How can a binder grip a patch made mostly of loops, where aromatic and aliphatic side chains lie beside charges of both signs? That is the problem posed by this site on a Rieske domain-containing protein from Mucilaginibacter.

Target sequence: MIASAGVAIGSLASCSTLPVYQTAISNQTVTVPASLFEKSNLQIIQPKNLYYNIALKKENDGSYTALLLRCTHADNQLITTGNGYKCTLHGSAFNQEGQVTIGPAEKPLHKYPTEINNGQIIIHLS

Starting nanobody: QVQLQESGGGLVQAGGSLRLSCAASGRTFSLYNMGWFRQAPGKEREFVATIDGFSGRTYYTDSVKGRFTISRDNAKNTVYLQMNSLKPDDTAVYYCAAALPIPLRDFAEQKNLYWGQGTQVTVSS

In silico complex, binder last:
């Protein structure tokens, strides 16, 4: 059981970063405070025991979309761009919804189910 | 948590075949990378084969390439190891293993695997 008191503070020394939240997996879920989305609609979640980051996006209807940042062609970690996500190995690109925009990838990013409970966003990894 | 149960082990003559099965419990089986390891008496556990949960790509240790085939049936939450052309050196306890998503080739060295209980395969000469 890991105490979820860790709020990732985006490095103030960085010139430009997306918000990053470091956390851990508990009972095959990742729990994120909804308060992280008070000033941003996108958080990059970095679970301690998961190789890949998760992009967590607050939608206009108040729901959340969680995308595994793993290239569907070559299983590389994706990097963020202004318009989505990109694999640097073969150049596959994905939009903000995780749909392929540039091959060789052919399948969309994996989306994890989410739910909201008591001010927490719960991402179900299994 | 994912729970894994192997079956299909037994005694077989050299040159023969066996198919191992590993039934998994838990939601979202298709997200787990699955694999097989084996441990012969007095030896360390060694990697045999893995299959990616999302893409279905496979990776094998050199000593089993061309003889063993890993496959999965996500509808049945089951991973299989088809073992052909068996040799006495294949005698071992075979373990099913699962990992949350990782690169395919990292499976062999992954420290955070979920393990089954093992099934004995004995290949007689």

Every structure and every change in binding described here is a prediction, with nothing measured. Residues are numbered sequentially along each chain, not by an antibody scheme. Each mutant is made from the template, meaning the best design so far, and CDR1, CDR2 and CDR3 are the nanobody's binding loops.

What does P101→R do in CDR3?

Result: A large predicted loss. The proline rests against target Y52 and L68, whereas the mutant cannot be placed reliably on the target. A long, charged side chain probably suits this nonpolar spot poorly.

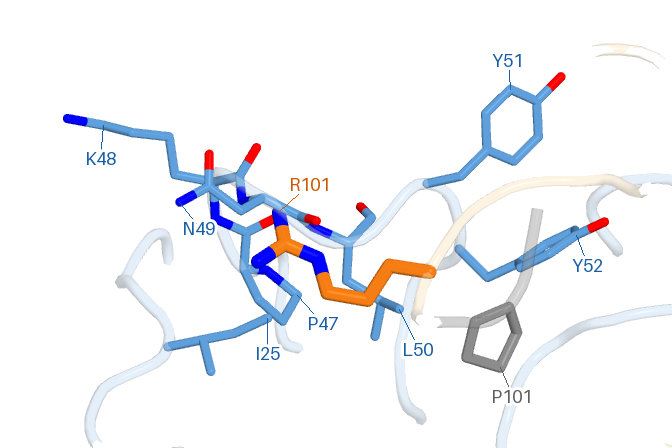
P101→R overlaid on the template's pose near target L50, Y51 and Y52, with the old side chain gray, the new one orange and target residues blue. Here and below, any dashes link polar atoms that lie close in one sampled model; some don't hold up in repeat predictions, and the text doesn't count them.

How does the CDR3 pair P103→G/A108→K fare?

Result: Predicted affinity falls sharply, and no dependable binding position emerges. Binder P103 lies against target Y51 and Y52, while A108 has no lasting contact. Losing the proline ring is the likelier cause, though the mutations are not separated.

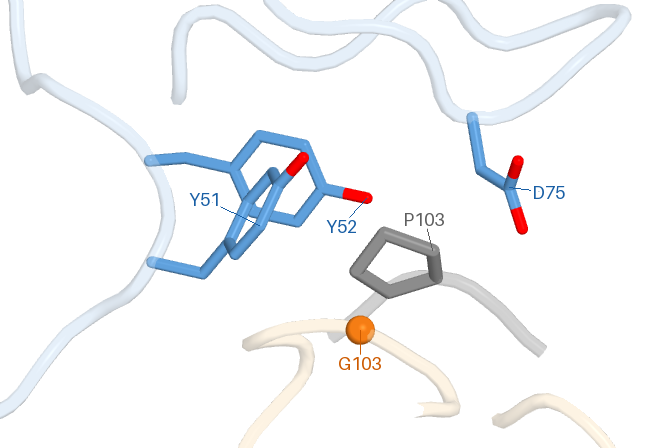
P103→G overlaid on the template's pose, with target Y51, Y52 and D75.

What follows from Y32→H in CDR1?

Result: Predicted binding is improved, and H32 enters the template. Histidine gives up the tyrosine's hydrogen bond to target Q28 but stays against S126, while binder T28 gains a hydrogen bond to the backbone of target L125. The smaller ring may let CDR1 settle more comfortably.

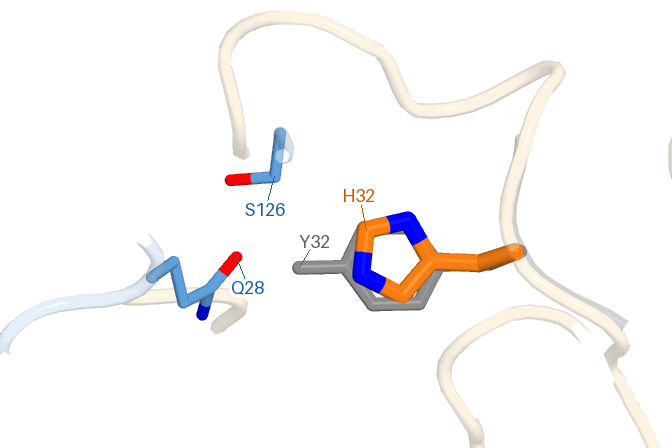
Y32→H beside target Q28 and S126.

What about R57→L/N112→K, in CDR2 and CDR3?

Result: The modelled interaction gets weaker. Binder R57 forms a salt bridge with target D75, despite lying near the positive R70; leucine holds no stable contact. Position 112 only grazes target N49 either way, so the lost bridge is the more plausible explanation.

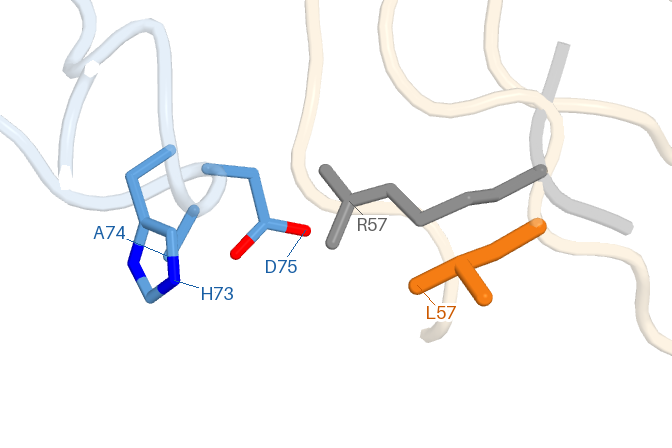
R57→L with target H73, A74 and D75.

How does P103→Y affect CDR3's meeting with the target's tyrosines?

Result: Computed binding goes far down. Proline's fit against target Y51 and Y52 gives way to an uncertain pose. Aromatic rings can stack, but this position may need proline's compactness or its constraint on the backbone.

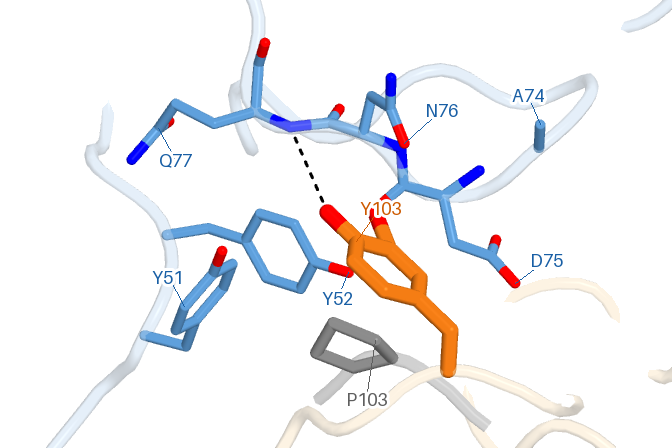
P103→Y with target Y51, Y52 and D75.

What happens with D52→E/R57→L in CDR2?

Result: Predicted binding is greatly reduced. In the template, binder D52 pairs with target R70 and binder R57 with target D75; the mutant has no trustworthy placement. Disturbing either salt bridge could contribute.

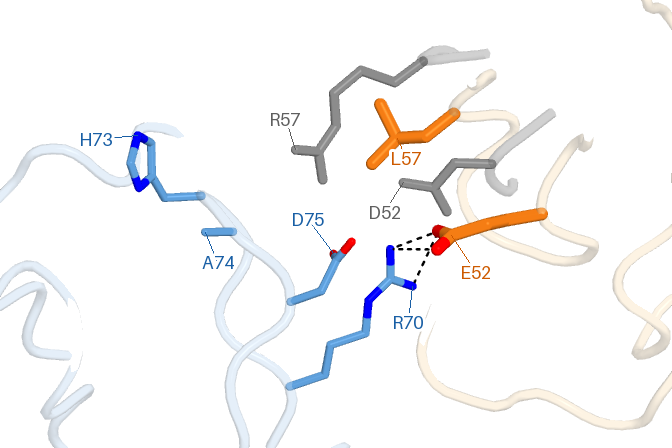
D52→E/R57→L near target R70, H73 and D75.

Where does L31→W/L104→H, in CDR1 and CDR3, lead?

Result: Predicted binding is essentially unchanged, and the template stays. Tryptophan loses leucine's packing against target H110 and Y112 and merely brushes S126. Binder H104 keeps the backbone hydrogen bond to target D75 and adds a further bond to it, while binder I102 gains a backbone bond to target R70. Gains and losses may cancel.

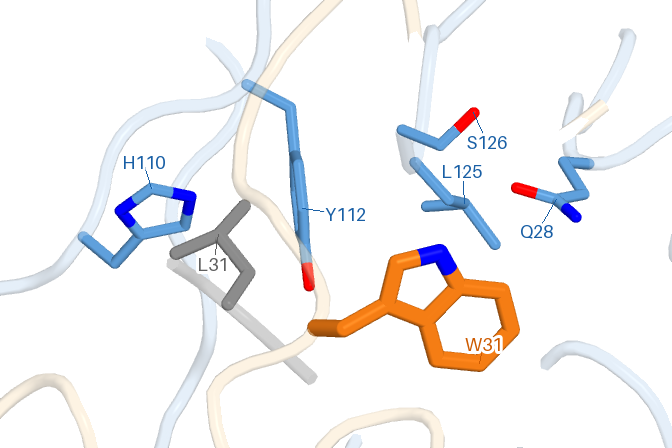
L31→W with target H110, Y112 and S126.

What does P103→H bring to CDR3?

Result: A steep fall in predicted affinity. No convincing pose replaces the packing on target Y51 and Y52. With glycine, tyrosine and histidine all appearing in heavy predicted losses, proline's shape and rigidity seem a better explanation than size alone.

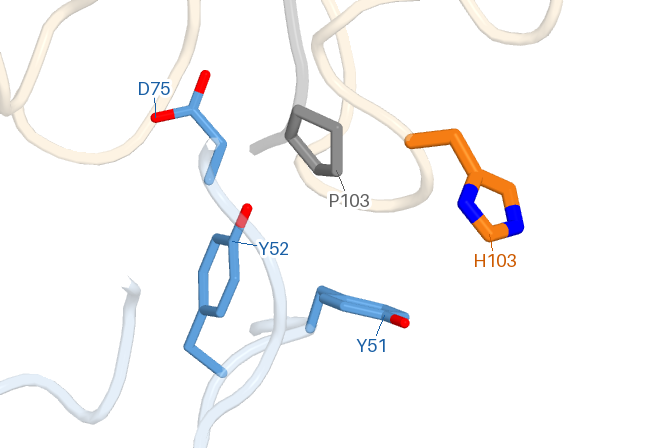
P103→H beside target Y51, Y52 and D75.

How does F54→I/N112→D, in CDR2 and CDR3, compare?

Result: Computed binding holds about level, so neither mutation is kept. In the template, F54 touches target L68, R70 and H110; isoleucine retains only R70. Position 112 still just skims target N49. The ring's broader contact appears dispensable, at least in this pairing.

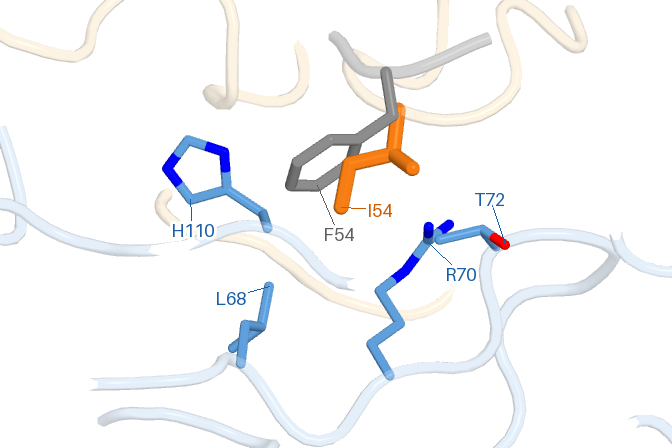
F54→I with target L68, R70 and H110.

What does D52→E do on its own?

Result: The modelled interaction gets much weaker. Aspartate's salt bridge with target R70 gives way to an unreliable pose, even with binder R57 intact. Glutamate keeps the charge and adds one methylene group, suggesting that reach and geometry matter here.

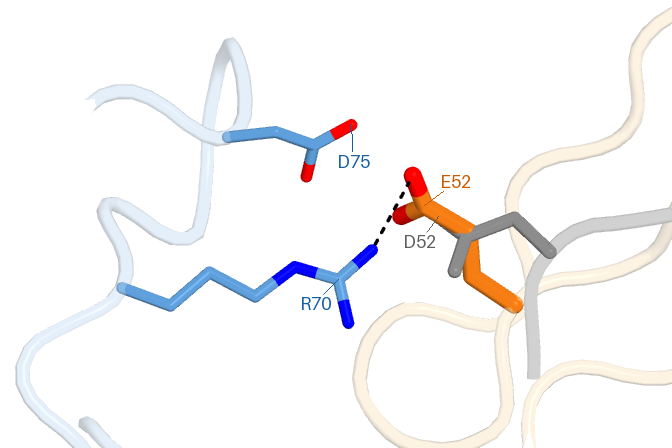
D52→E near target R70 and D75.

What comes of D106→Y/A108→K in CDR3?

Result: A predicted gain, and both mutations join the template. Aspartate hardly reaches target Y51, whereas tyrosine lies against it. Position 108 remains without a lasting contact, and binder T28 loses its packing on target S126. The new aromatic contact is the probable benefit, although it is not tested alone.

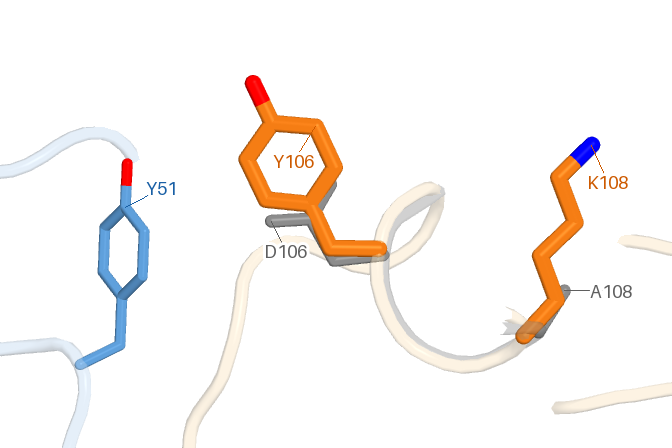
D106→Y/A108→K with target Y51.

How does H32→Y/L100→E, in CDR1 and CDR3, turn out?

Result: Computed binding drops steeply, leaving the pose uncertain. Binder H32 lightly touches target Q28 and S126, while L100 nestles against target L50 and L125. Restoring tyrosine undoes an earlier predicted gain, and a charge among leucines is plausibly costly too.

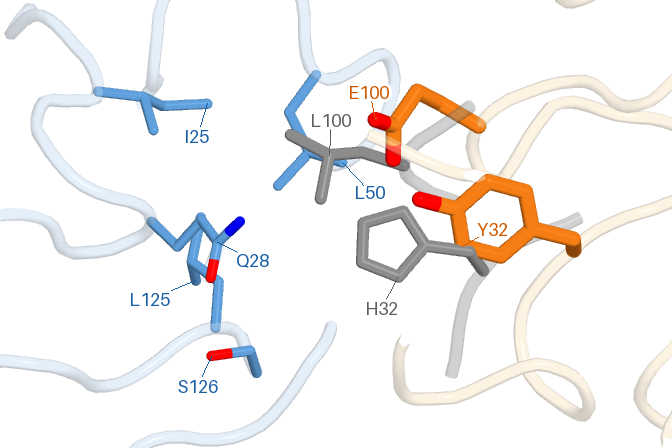
H32→Y/L100→E with target Q28, L50, L125 and S126.

What is the effect of P101→F/L104→Y in CDR3?

Result: Predicted affinity falls a long way. The nanobody shifts, and position 101 trades target Y52 and L68 for L50. Position 104 loses its backbone hydrogen bond to target D75, and binder L100 leaves target L125. One or both bulky rings may displace the loop.

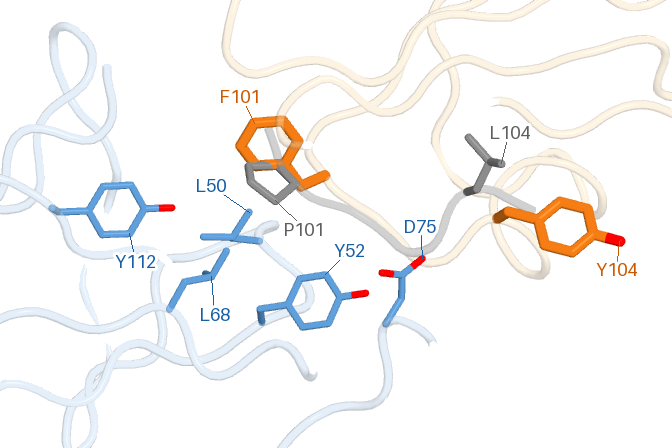
P101→F/L104→Y with target L50, Y52, L68 and D75.

And H32→L/Y106→D, in CDR1 and CDR3?

Result: Predicted binding is reduced. Leucine loses histidine's faint contacts with target Q28 and S126, and aspartate only grazes target Y51 where tyrosine packs. This fits a useful role for binder Y106, but either mutation could contribute.

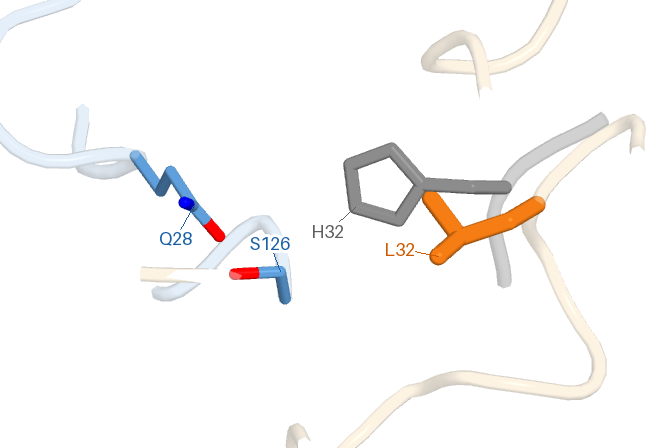
H32→L near target Q28 and S126.

What does S55→E do in CDR2?

Result: Predicted affinity rises, and this mutant becomes the template. Serine has no steady partner, but glutamate forms a salt bridge with target R70, the likely source of the gain. Binder R57 gains contact with target H73 and a hydrogen bond to the T72 backbone, though it also nears the positive R70. Binder L100 and P101 lose contact with target L125 and L68, respectively.

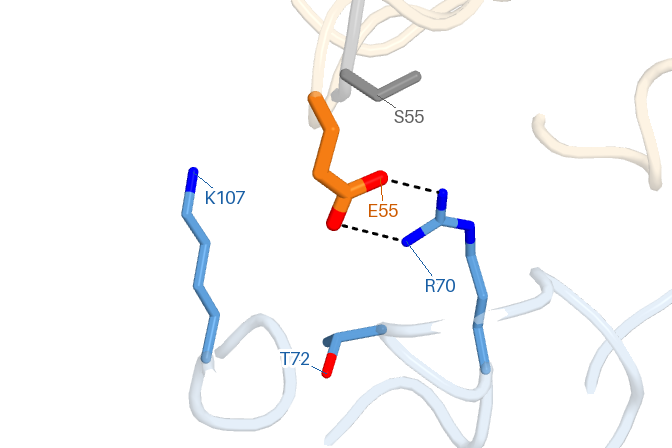
S55→E with target R70, T72 and K107.

How does P101→M fare in CDR3?

Result: A large predicted loss. Methionine touches target L50 and Y52 just as proline does, so the local contacts do not explain it. Elsewhere, binder L31 trades target H110 and Y112 for L125, R57 stops packing against target H73, and L100 picks up target N49 and L50. Proline may help set the arrangement of the wider interface.

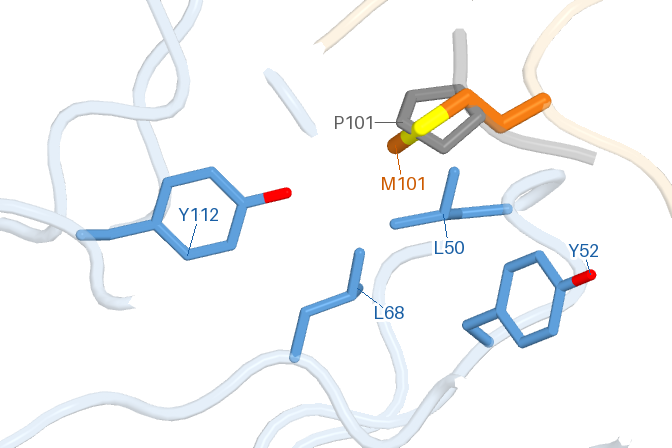
P101→M with target L50, Y52, L68 and Y112.

The best design carries Y32→H/S55→E/D106→Y/A108→K. Its predicted binding is greatly improved over the start, and its interface is modelled with confidence.

Final sequence: QVQLQESGGGLVQAGGSLRLSCAASGRTFSLHNMGWFRQAPGKEREFVATIDGFEGRTYYTDSVKGRFTISRDNAKNTVYLQMNSLKPDDTAVYYCAAALPIPLRYFKEQKNLYWGQGTQVTVSS

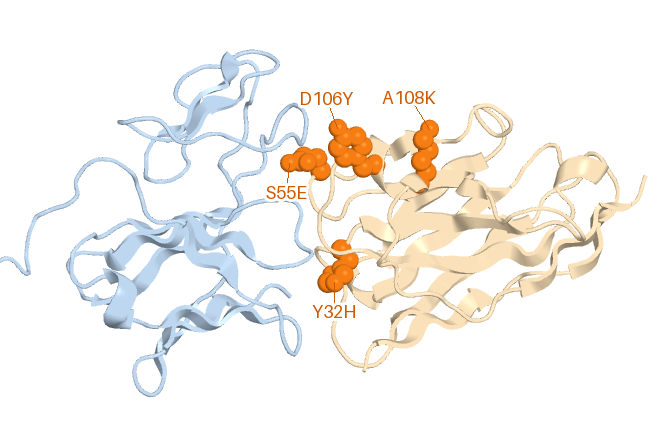
The final complex, with the target pale blue, the binder pale orange and side chains that differ from the start as orange spheres.

The predictions favor a CDR3 that presents compact nonpolar side chains to target L50, Y51 and Y52. Binder P101, I102 and P103 supply them, Y106 adds an aromatic contact with Y51, and the backbone of L104 bonds to target D75. In CDR2, they favor acids facing target R70: a short aspartate at 52 and a glutamate at 55. Arginine at 57, which bonds to the backbone of target T72 and H73, also appears worth keeping. In CDR1, histidine is preferred to tyrosine at 32. Binder L31 and F54 pack around target H110, though each tolerates a substitution within a paired mutant.

The predictions argue most clearly against replacing P101 or P103, or lengthening D52. A charge at 100 and leucine at 57 also look unfavorable, but that evidence comes only from combined mutations.